Interviewer: What surface of the target does this binder cover?

Designer: The target is Ferredoxin-1, and the binder, an antibody Fv, covers an acidic helix bearing a tryptophan, along with the neighboring loops. All structures and binding outcomes here come from computed models of the complex, not from measurements.

Interviewer: The target sequence is: MKVIINGKEFDIPKGVRFGELSHEIEKAGIEFGCTDGQCGVCVARVIKGMECLNEPSEEEEETLWRVGAVDEDQRLTCQLVIEKEDCDEIVIESED

The starting design, numbered sequentially along each chain, is: VH: EVQLVESGGGVVQPGGSLRLSCAASGFTFSNSLMSWIRQAPGKGLEWVSGIFSPNRRTYYRDSVKGRFTISRDNSRKTLYLQMNSLRAEDTAVYYCARYTVLPDGAVVMEYWGQGTTVTVSS VL: DIVMTQTPLSLPVTPGEPASISCRSNQDFSNEYASSNIEWYLQKPGQSPRLLIYKVSNRFSGVPDRFSGSGAGTDFTLRISRVEAEDVGVYYCMQNGRRPLTFGQGTKVDIK

A model of the two together, with the target as the first chain:
């Protein structure tokens, strides 16, 4: 599925956790720390296509809370999984 | 100025129901993080429930889970606590609180209402 | 649930003297990426609670510098370097890292 991260295009399969692609995604400018949802370094904004992504877990929500990333469009990039492929694209941008 | 005003408290028999309201003003209500906190007479503070994002989970302390429901109405700028199957131990002053995200990322209960009193007695 | 235990539960003080309140958690809920989220609140008589300290040691805006917080792991302390008459009330620690959020029992500070 087409995923645009900071303007860079990726083809990411359904069911693949983005943290497992951290090496590739970092080249688009998303920083990763732990990649297991505990550090909050990979916070980003889902501008488009959130409905095709997994719901955040309770653990992800606690991490977002701890780092103050509490807006509805904020996710831990490392925890994202595509669950549906009926979006045209997913668009993700790093924090300012 | 941020203001929170609770209402809907009263006297109710065990097993009864009550809905508390928290009217909010002075801030963008949509996506606001809010909680209910209670204080039994002569006792300490006890966190009851939180709504931390409109599209994410609501959270409850175990003793109220299944009996209380937190919700909000963004058009009315009002937080609610629906309390069912009330017990004597639910007797308390109920506060609503609004969280603030500080520059260093801390999420804190900066604003509290005056409280509304719930009394559950025979 | 994280249980927060405060000591003492009652603290009579003489104005001008220091005071300390201890708060202990039953678990260490920090990790290598996040410090403990311990907050301290004051509830003055007849008032709603007011935030004093967040993230263990940070004074909230408008809180006098006689208030300080410290601690790590499971042991946390609120200190008032010189108690004033207006400091009377009940002090609560709270953990804000795990759900449900949990308060200590409160410490009532009174003038002797």
């Amino acid at each position: 599925m087409k995923v645009i991260i900071n303007g860079k295009e990726f083809d990411i399969p359904k069911g693949v956790r983005f943290g497992e692609l951290s090496h590739e995604i970092e080249k688009a400018g998303i920083e990763f720390g732990c990649t297991d949802g505990q550090c909050g370094v990979c916070v980003a904004r889902v501008i488009k296509g959130m409905e095709c992504l997994n719901e955040p877990s309770e653990e992800e929500e606690e991490t977002l809370w701890r780092v103050g990333a509490v807006d509805e469009d904020q996710r831990l990039t490392c925890q994202l999984v595509i669950e549906k492929e009926d979006c045209d694209e997913i668009v993700i941008e790093s924090e300012d | 100025e941020v203001q929170l005003v609770e209402s809907g408290g009263g006297v109710v028999q065990p097993g009864g129901s009550l809905r508390l309201s928290c009217a909010a003003s002075g801030f963008t209500f949509s996506n606001s993080l809010m909680s209910w906190i209670r204080q039994a007479p002569g006792k300490g503070l006890e966190w009851v429930s939180g709504i931390f994002s409109p599209n994410r989970r609501t959270y409850y302390r175990d003793s109220v889970k299944g009996r209380f429901t937190i919700s909000r109405d963004n058009s009315r700028k009002t937080l609610y606590l629906q309390m069912n199957s009330l017990r004597a131990e639910d007797t308390a002053v109920y506060y609503c609180a609004r969280y603030t995200v500080l520059p260093d990322g801390a999420v804190v209960m900066e604003y509290w209402g005056q409280g509304t009193t719930v009394t559950v007695s025979s | 649930d994280i249980v927060m235990t405060q000591t003492p539960l009652s603290l009579p003080v003489t104005p001008g003297e220091p005071a300390s309140i201890s708060c202990r958690s039953n678990q260490d809920f920090s990790n290598e990426y996040a410090s403990s989220n311990i907050e301290w609140y004051l509830q003055k008589p007849g008032q709603s609670p007011r935030l004093l300290i967040y993230k263990v040691s940070n004074r909230f805006s408008g809180v006098p510098d006689r208030f300080s917080g410290s601690g790590a792991g499971t042991d946390f302390t609120l200190r008032i370097s010189r108690v004033e008459a207006e400091d009377v009330g009940v002090y609560y620690c709270m953990q804000n890292g795990r759900r449900p959020l949990t308060f200590g029992q409160g410490t009532k500070v009174d003038i002797k």

What does light-chain L101H, in CDR-L3, do?

Designer: Computed binding goes up. The leucine has no consistent contact with the target, whereas histidine rests against target W65, the tryptophan of that helix. Light-chain K55 and N96 also gain hydrogen bonds to target R66 and W65, respectively, though heavy-chain R56 and R57 lose some contacts. The flat ring probably helps enclose the tryptophan. This variant becomes the baseline.

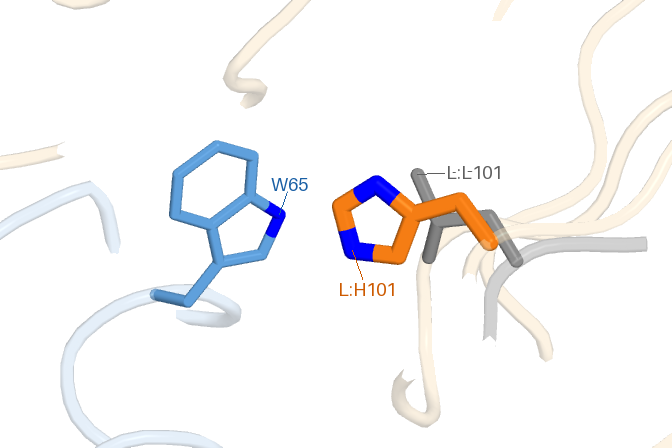
Light-chain L101H beside target W65, with the old side chain gray, the new one orange and the target residue blue. Here and below, any dashes link polar atoms that lie close in one sampled model; some don't hold up in repeat predictions, and the text doesn't count them.

Interviewer: How about heavy-chain L33P, in CDR-H1?

Designer: It raises computed binding and joins the baseline. Both leucine and proline lie against target W65 and V70. The gains appear elsewhere, with heavy-chain R57 engaging target P56 and E58, and light-chain R99 settling against target E62. Proline may stiffen the loop or allow a closer fit, but its own contacts don't explain the improvement.

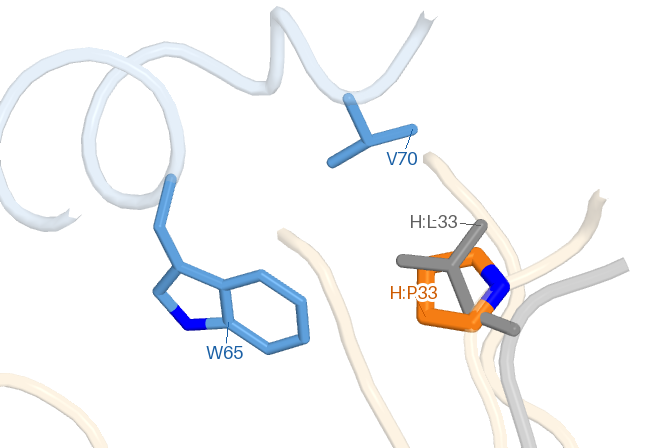
Heavy-chain L33P with target W65 and V70.

Interviewer: What happens with heavy-chain S53H/R56H/Y59W, all in CDR-H2?

Designer: Computed binding goes down, so the baseline stays. H53 presses on target D71 and E72, which serine only grazes, while H56 makes just a faint contact with target E55. W59 lies against target E58 but lacks the tyrosine's hydrogen bond to E61, and heavy-chain R57 loses contacts too. Weaker engagement of the acidic helix may be the cost, though no single edit can be blamed.

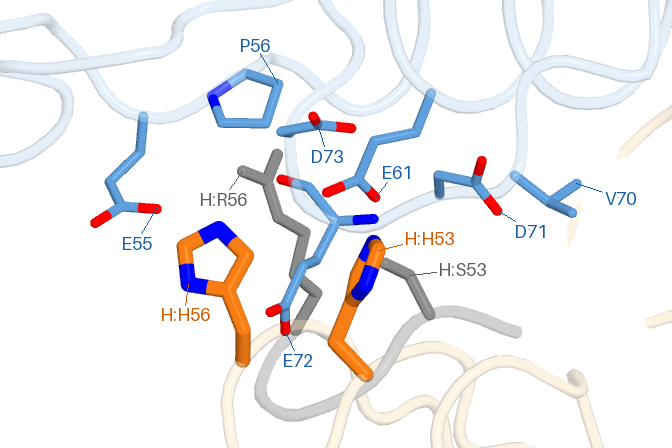
Heavy-chain S53H/R56H among target residues including E55, E61, D71 and E72.

Interviewer: And heavy-chain S53A/V101L with light-chain N96L?

Designer: Computed binding drops sharply. In the baseline, heavy-chain S53 skims target V70 to E72, heavy-chain V101 in CDR-H3 sits against target G68, and the backbone of light-chain N96 hydrogen-bonds to target W65. The variant cannot be placed reliably on the target, so there are no new contacts to interpret. None of these edits is kept.

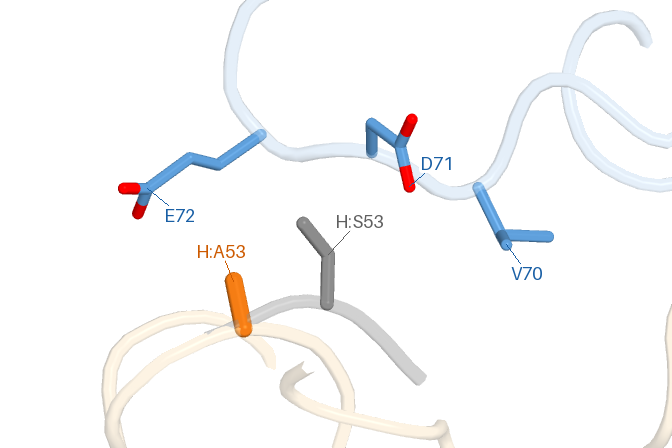
Heavy-chain S53A, overlaid on the baseline's pose, near target V70, D71 and E72.

Interviewer: What comes of light-chain R99F, in CDR-L3?

Designer: It lowers computed binding and is dropped. Phenylalanine keeps the arginine's backbone hydrogen bond and packing with target E62 and also reaches E61, while heavy-chain R57 loses its packing against target E58. A likely reason is that a bulky nonpolar ring is a poor neighbor for glutamates, which prefer water or polar partners.

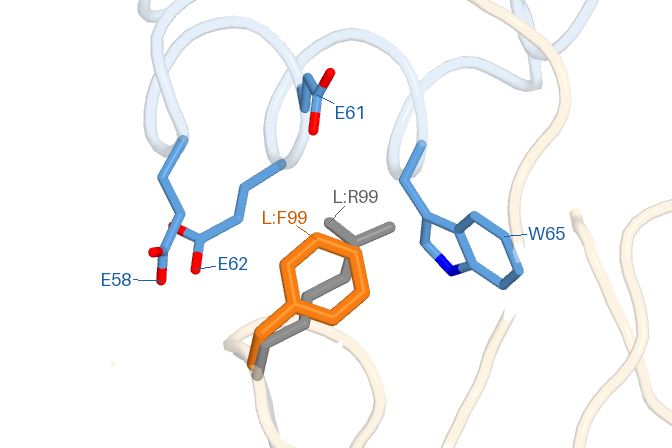
Light-chain R99F with target E58, E61, E62 and W65.

Interviewer: How does heavy-chain G105F with light-chain Y33F/R99N fare?

Designer: Computed binding goes up, and all three edits enter the baseline. Heavy-chain F105, in CDR-H3, keeps glycine's backbone hydrogen bond with target G68. Light-chain F33, in CDR-L1, covers target C34, Q38 and C39 as tyrosine does. Light-chain N99 retains the backbone bond to target E62 without the arginine's packing, and heavy-chain V101 comes away from target G68. These contacts don't account for the gain, and the credit belongs to the set.

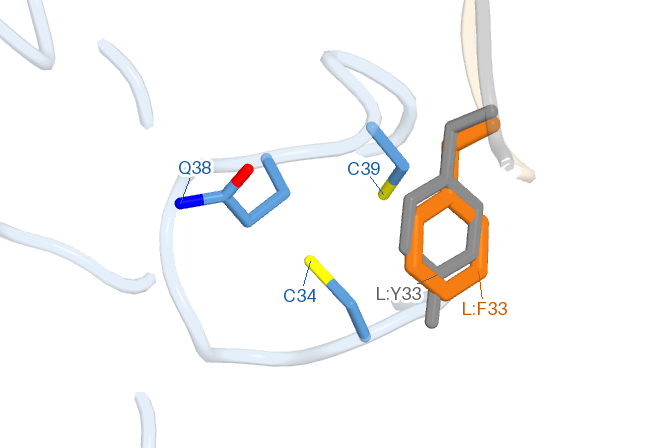
Light-chain Y33F with target C34, Q38 and C39.

Interviewer: What about heavy-chain S53R?

Designer: Computed binding falls, and serine stays. Where serine hardly reaches the target, arginine lies against E61 and hydrogen-bonds to the target backbone at A69, D71, E72 and Q74. But heavy-chain N55 and R56 already serve those sites in the baseline. N55 now loses target E72, and R56 leaves target E61 for a salt bridge with E55. The new arginine seems to displace its neighbors from useful positions.

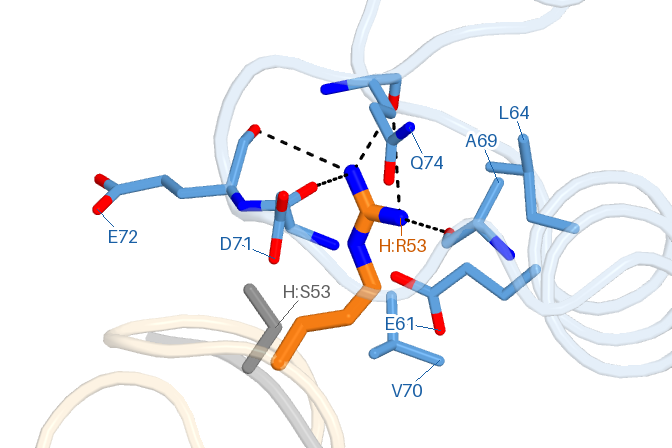
Heavy-chain S53R among target residues including E61, A69, D71, E72 and Q74.

Interviewer: What does light-chain N99F do?

Designer: It sends computed binding sharply down and is not kept. The backbone bond to target E62 survives, and the ring adds packing against target E61, E62 and W65. However, heavy-chain N55 lets go of target E72, and heavy-chain R56 of target E61. Phenylalanine here has now cost predicted binding in two backgrounds, suggesting that its bulk beside the helix disturbs the fit of CDR-H2.

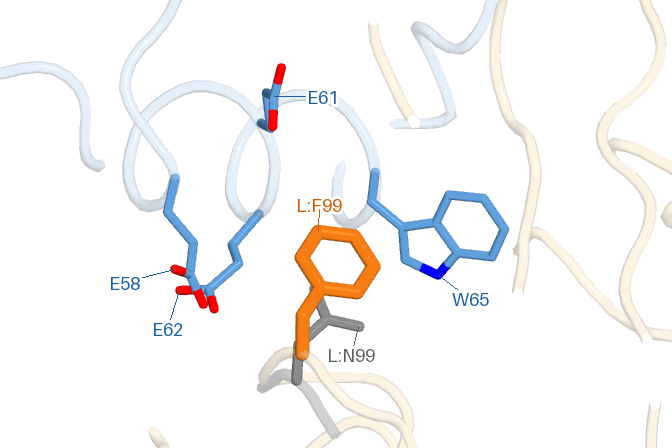
Light-chain N99F with target E58, E61, E62 and W65.

Interviewer: And next door, light-chain R98H?

Designer: Computed binding holds about level. Arginine leans on target E62, and histidine hydrogen-bonds to it instead. One polar contact appears to stand in for the other, and the baseline keeps arginine.

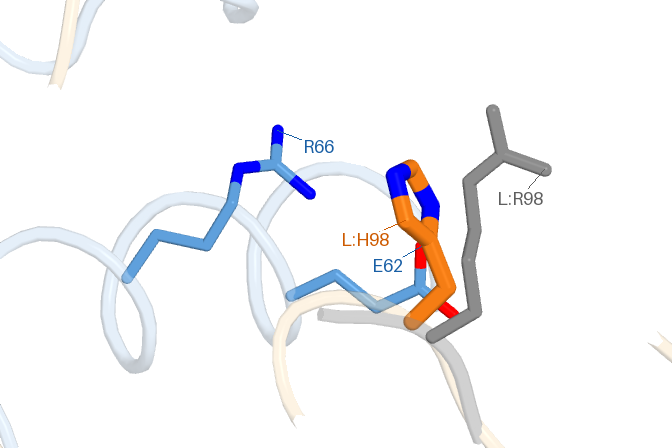
Light-chain R98H with target E62 and R66.

Interviewer: What is the result of heavy-chain S53R/F105N with light-chain N99F?

Designer: A large fall in computed binding, so the baseline stands. Heavy-chain R53 adds a salt bridge with target E61 and bonds to the backbone of D71 and Q74. Heavy-chain N105 keeps the bond with target G68 and touches V67, while light-chain F99 again spreads over the helix. Heavy-chain N55 and R56 lose contacts. S53R and N99F each hurt alone, so this says little about F105N.

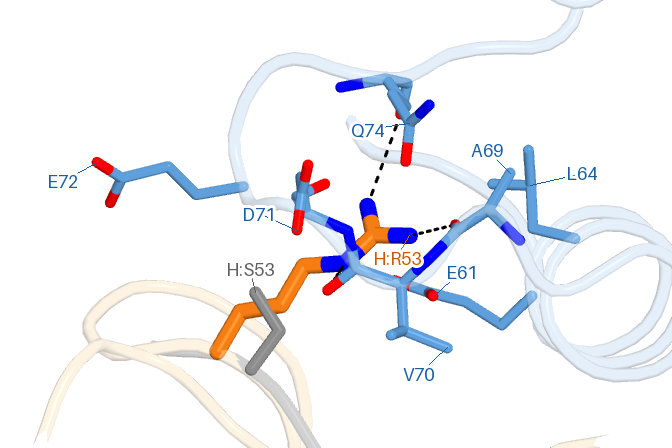
Heavy-chain S53R with nearby target residues including E61, D71, E72 and Q74.

Interviewer: How about heavy-chain S53R/Y99D with light-chain N99R?

Designer: Computed binding goes far down, and the variant is discarded. In the baseline, heavy-chain Y99 in CDR-H3 rests on target W65, heavy-chain S53 brushes the loop beyond the helix, and light-chain N99 bonds to target E62 through its backbone. No dependable arrangement of the new complex emerges. Losing the ring beside W65 is a plausible cause, but this variant doesn't separate the edits.

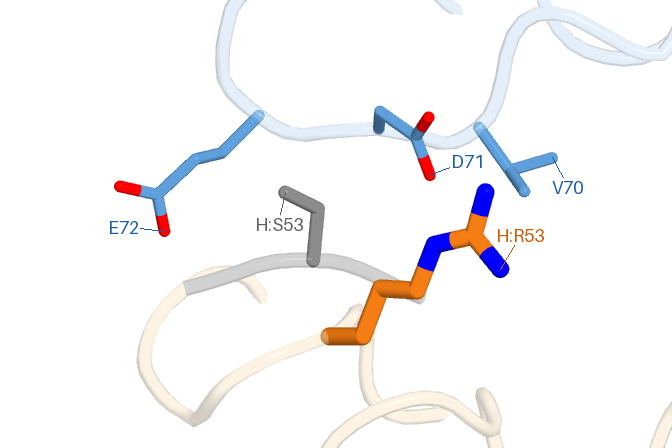
Heavy-chain S53R, overlaid on the baseline's pose, near target V70, D71 and E72.

Interviewer: What happens with light-chain N31F, in CDR-L1?

Designer: Computed binding is essentially unchanged. Asparagine only grazes target Q38 and R66, whereas phenylalanine lies against R66, and light-chain F33 picks up target V41. Extra packing at this edge seems to be worth little, and the edit is not carried forward.

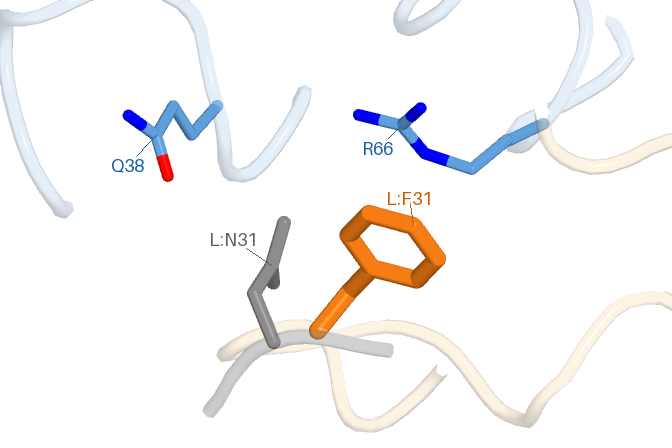
Light-chain N31F with target Q38 and R66.

Interviewer: And heavy-chain R57F, in CDR-H2?

Designer: That takes computed binding down. Arginine forms a salt bridge with target E61 and a hydrogen bond to the backbone of P56. Phenylalanine covers the same stretch but makes neither. Heavy-chain N55 and R56 also lose contacts, although heavy-chain Y59 and light-chain N99 gain some with target E61. This acidic patch apparently needs charge and hydrogen bonding as well as coverage, and arginine remains.

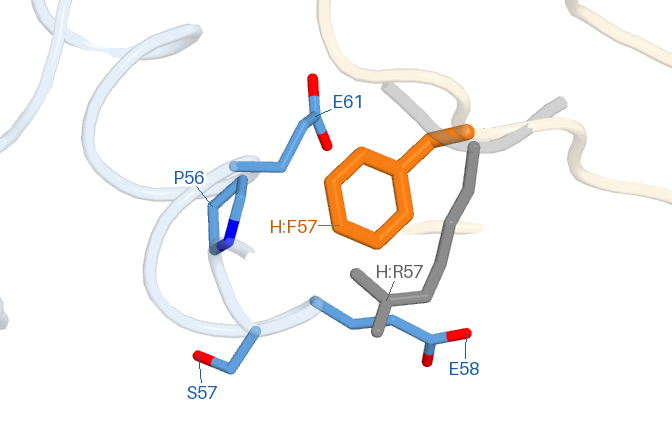
Heavy-chain R57F with target P56, S57, E58 and E61.

Interviewer: What does heavy-chain P54H do in the same loop?

Designer: Computed binding falls steeply, so proline stays. Histidine touches target E72 as proline does and even adds a hydrogen bond. Yet heavy-chain N55 loses its hold on E72, heavy-chain R56 slips off target E61, and heavy-chain R57 ends up near the like charge of target R75. Proline's restricted backbone probably holds the loop in the shape its neighbors need.

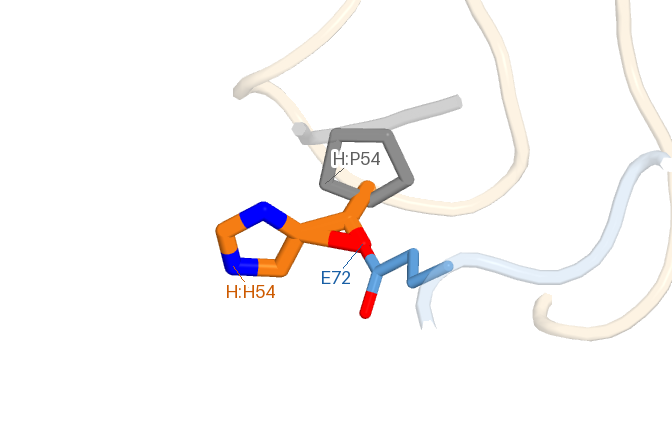
Heavy-chain P54H with target E72.

Interviewer: How does heavy-chain Y99R fare?

Designer: Computed binding goes down by a wide margin, and the edit is dropped. Tyrosine lies against target W65, while the arginine variant has no trustworthy placement on the target. The target is acidic overall, but this spot seems to call for an aromatic partner more than a positive charge.

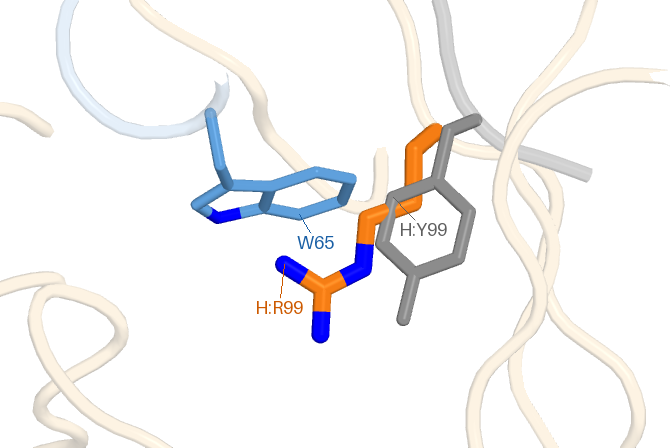
Heavy-chain Y99R with target W65.

Interviewer: What about light-chain F33D?

Designer: Computed binding barely moves. Phenylalanine covers target C34, Q38 and C39, while aspartate reaches only C39. That such a different side chain is tolerated suggests this packing contributes little. The baseline keeps phenylalanine.

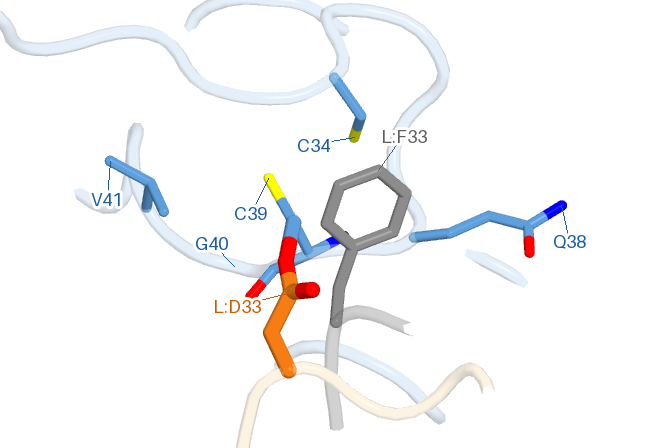
Light-chain F33D with target C34, Q38, C39, G40 and V41.

Interviewer: And heavy-chain Y99D on its own?

Designer: There is a large drop in computed binding, and tyrosine stays. With the ring against target W65 replaced by a short acid, the model finds no convincing way to seat the binder. Both charges fare badly here, which points to the lost ring, or the cost of burying any charge, as the likely cause.

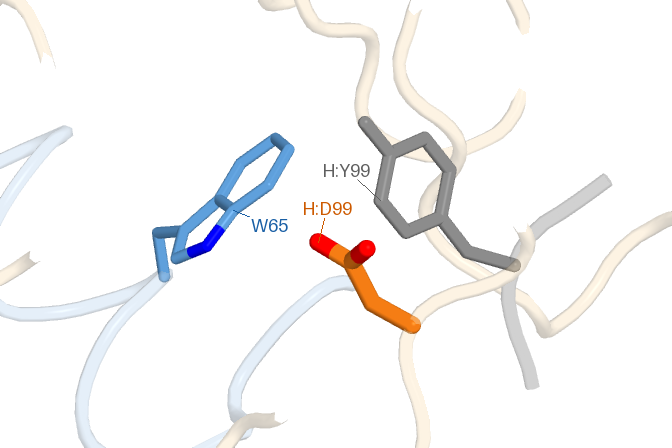
Heavy-chain Y99D with target W65.

Interviewer: What comes of heavy-chain P33I/S53K/Y59D?

Designer: Computed binding goes sharply down, leaving the baseline as it is. I33 touches target W65 and V70 just as proline does. K53 reaches beyond serine to form a salt bridge with target E61, while heavy-chain N55 and R56 lose some baseline contacts. D59 gives up the tyrosine's hydrogen bond to target E61 and puts a negative charge near E58. Repulsion and crowding may both contribute, but the edits aren't separated.

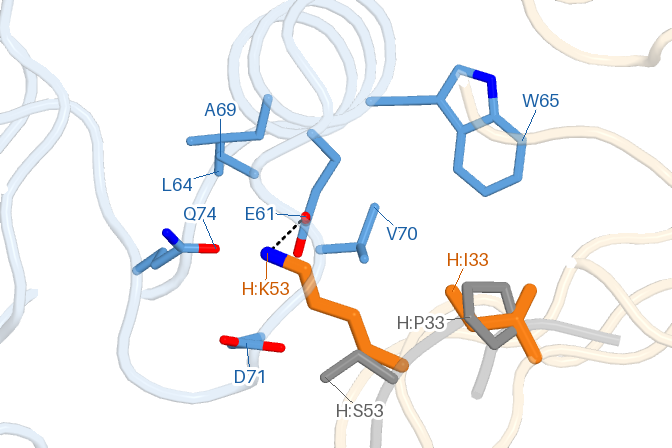
Heavy-chain P33I/S53K among target residues including E61, W65 and V70.

Interviewer: Which design comes out best overall?

Designer: The one carrying heavy-chain L33P/G105F and light-chain Y33F/R99N/L101H. Its computed binding is far above the starting design's, and its interface is predicted with confidence.

Its sequence is: VH: EVQLVESGGGVVQPGGSLRLSCAASGFTFSNSPMSWIRQAPGKGLEWVSGIFSPNRRTYYRDSVKGRFTISRDNSRKTLYLQMNSLRAEDTAVYYCARYTVLPDFAVVMEYWGQGTTVTVSS VL: DIVMTQTPLSLPVTPGEPASISCRSNQDFSNEFASSNIEWYLQKPGQSPRLLIYKVSNRFSGVPDRFSGSGAGTDFTLRISRVEAEDVGVYYCMQNGRNPHTFGQGTKVDIK

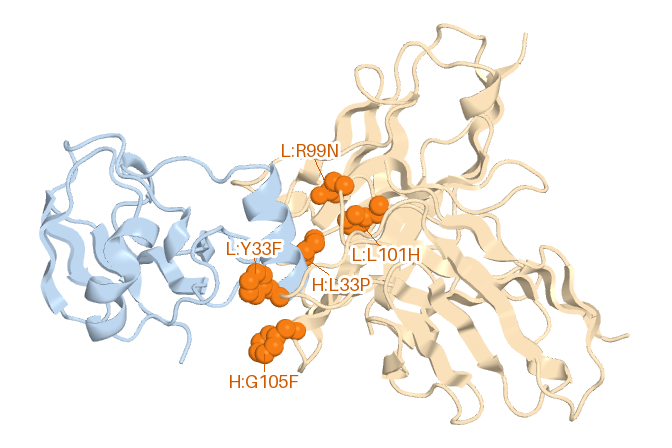
The whole final complex, with the target pale blue, the binder pale orange and the side chains that differ from the start as orange spheres.

Interviewer: So what does this target want from a binder?

Designer: The predictions favor an enclosure of rings and compact nonpolar side chains around target W65, formed by heavy-chain P33, F52, Y99 and V107 and light-chain H101. Around target E58 and E61, they favor positive charge and hydrogen-bond donors, supplied by heavy-chain R57 and Y59. For the target loop and strand from A69 to Q74, they favor an undisturbed CDR-H2, with a small S53, a rigid P54, and N55 and R56 bonding to the target backbone. Light-chain positions 31, 33 and 98 look more forgiving.

They argue against a charge at heavy-chain 99, a long basic residue at heavy-chain 53, and phenylalanine at heavy-chain 57 or light-chain 99, where polar side chains do better. Several such edits make new contacts while predicted binding goes down, so each added contact has to be weighed against what its neighbors lose.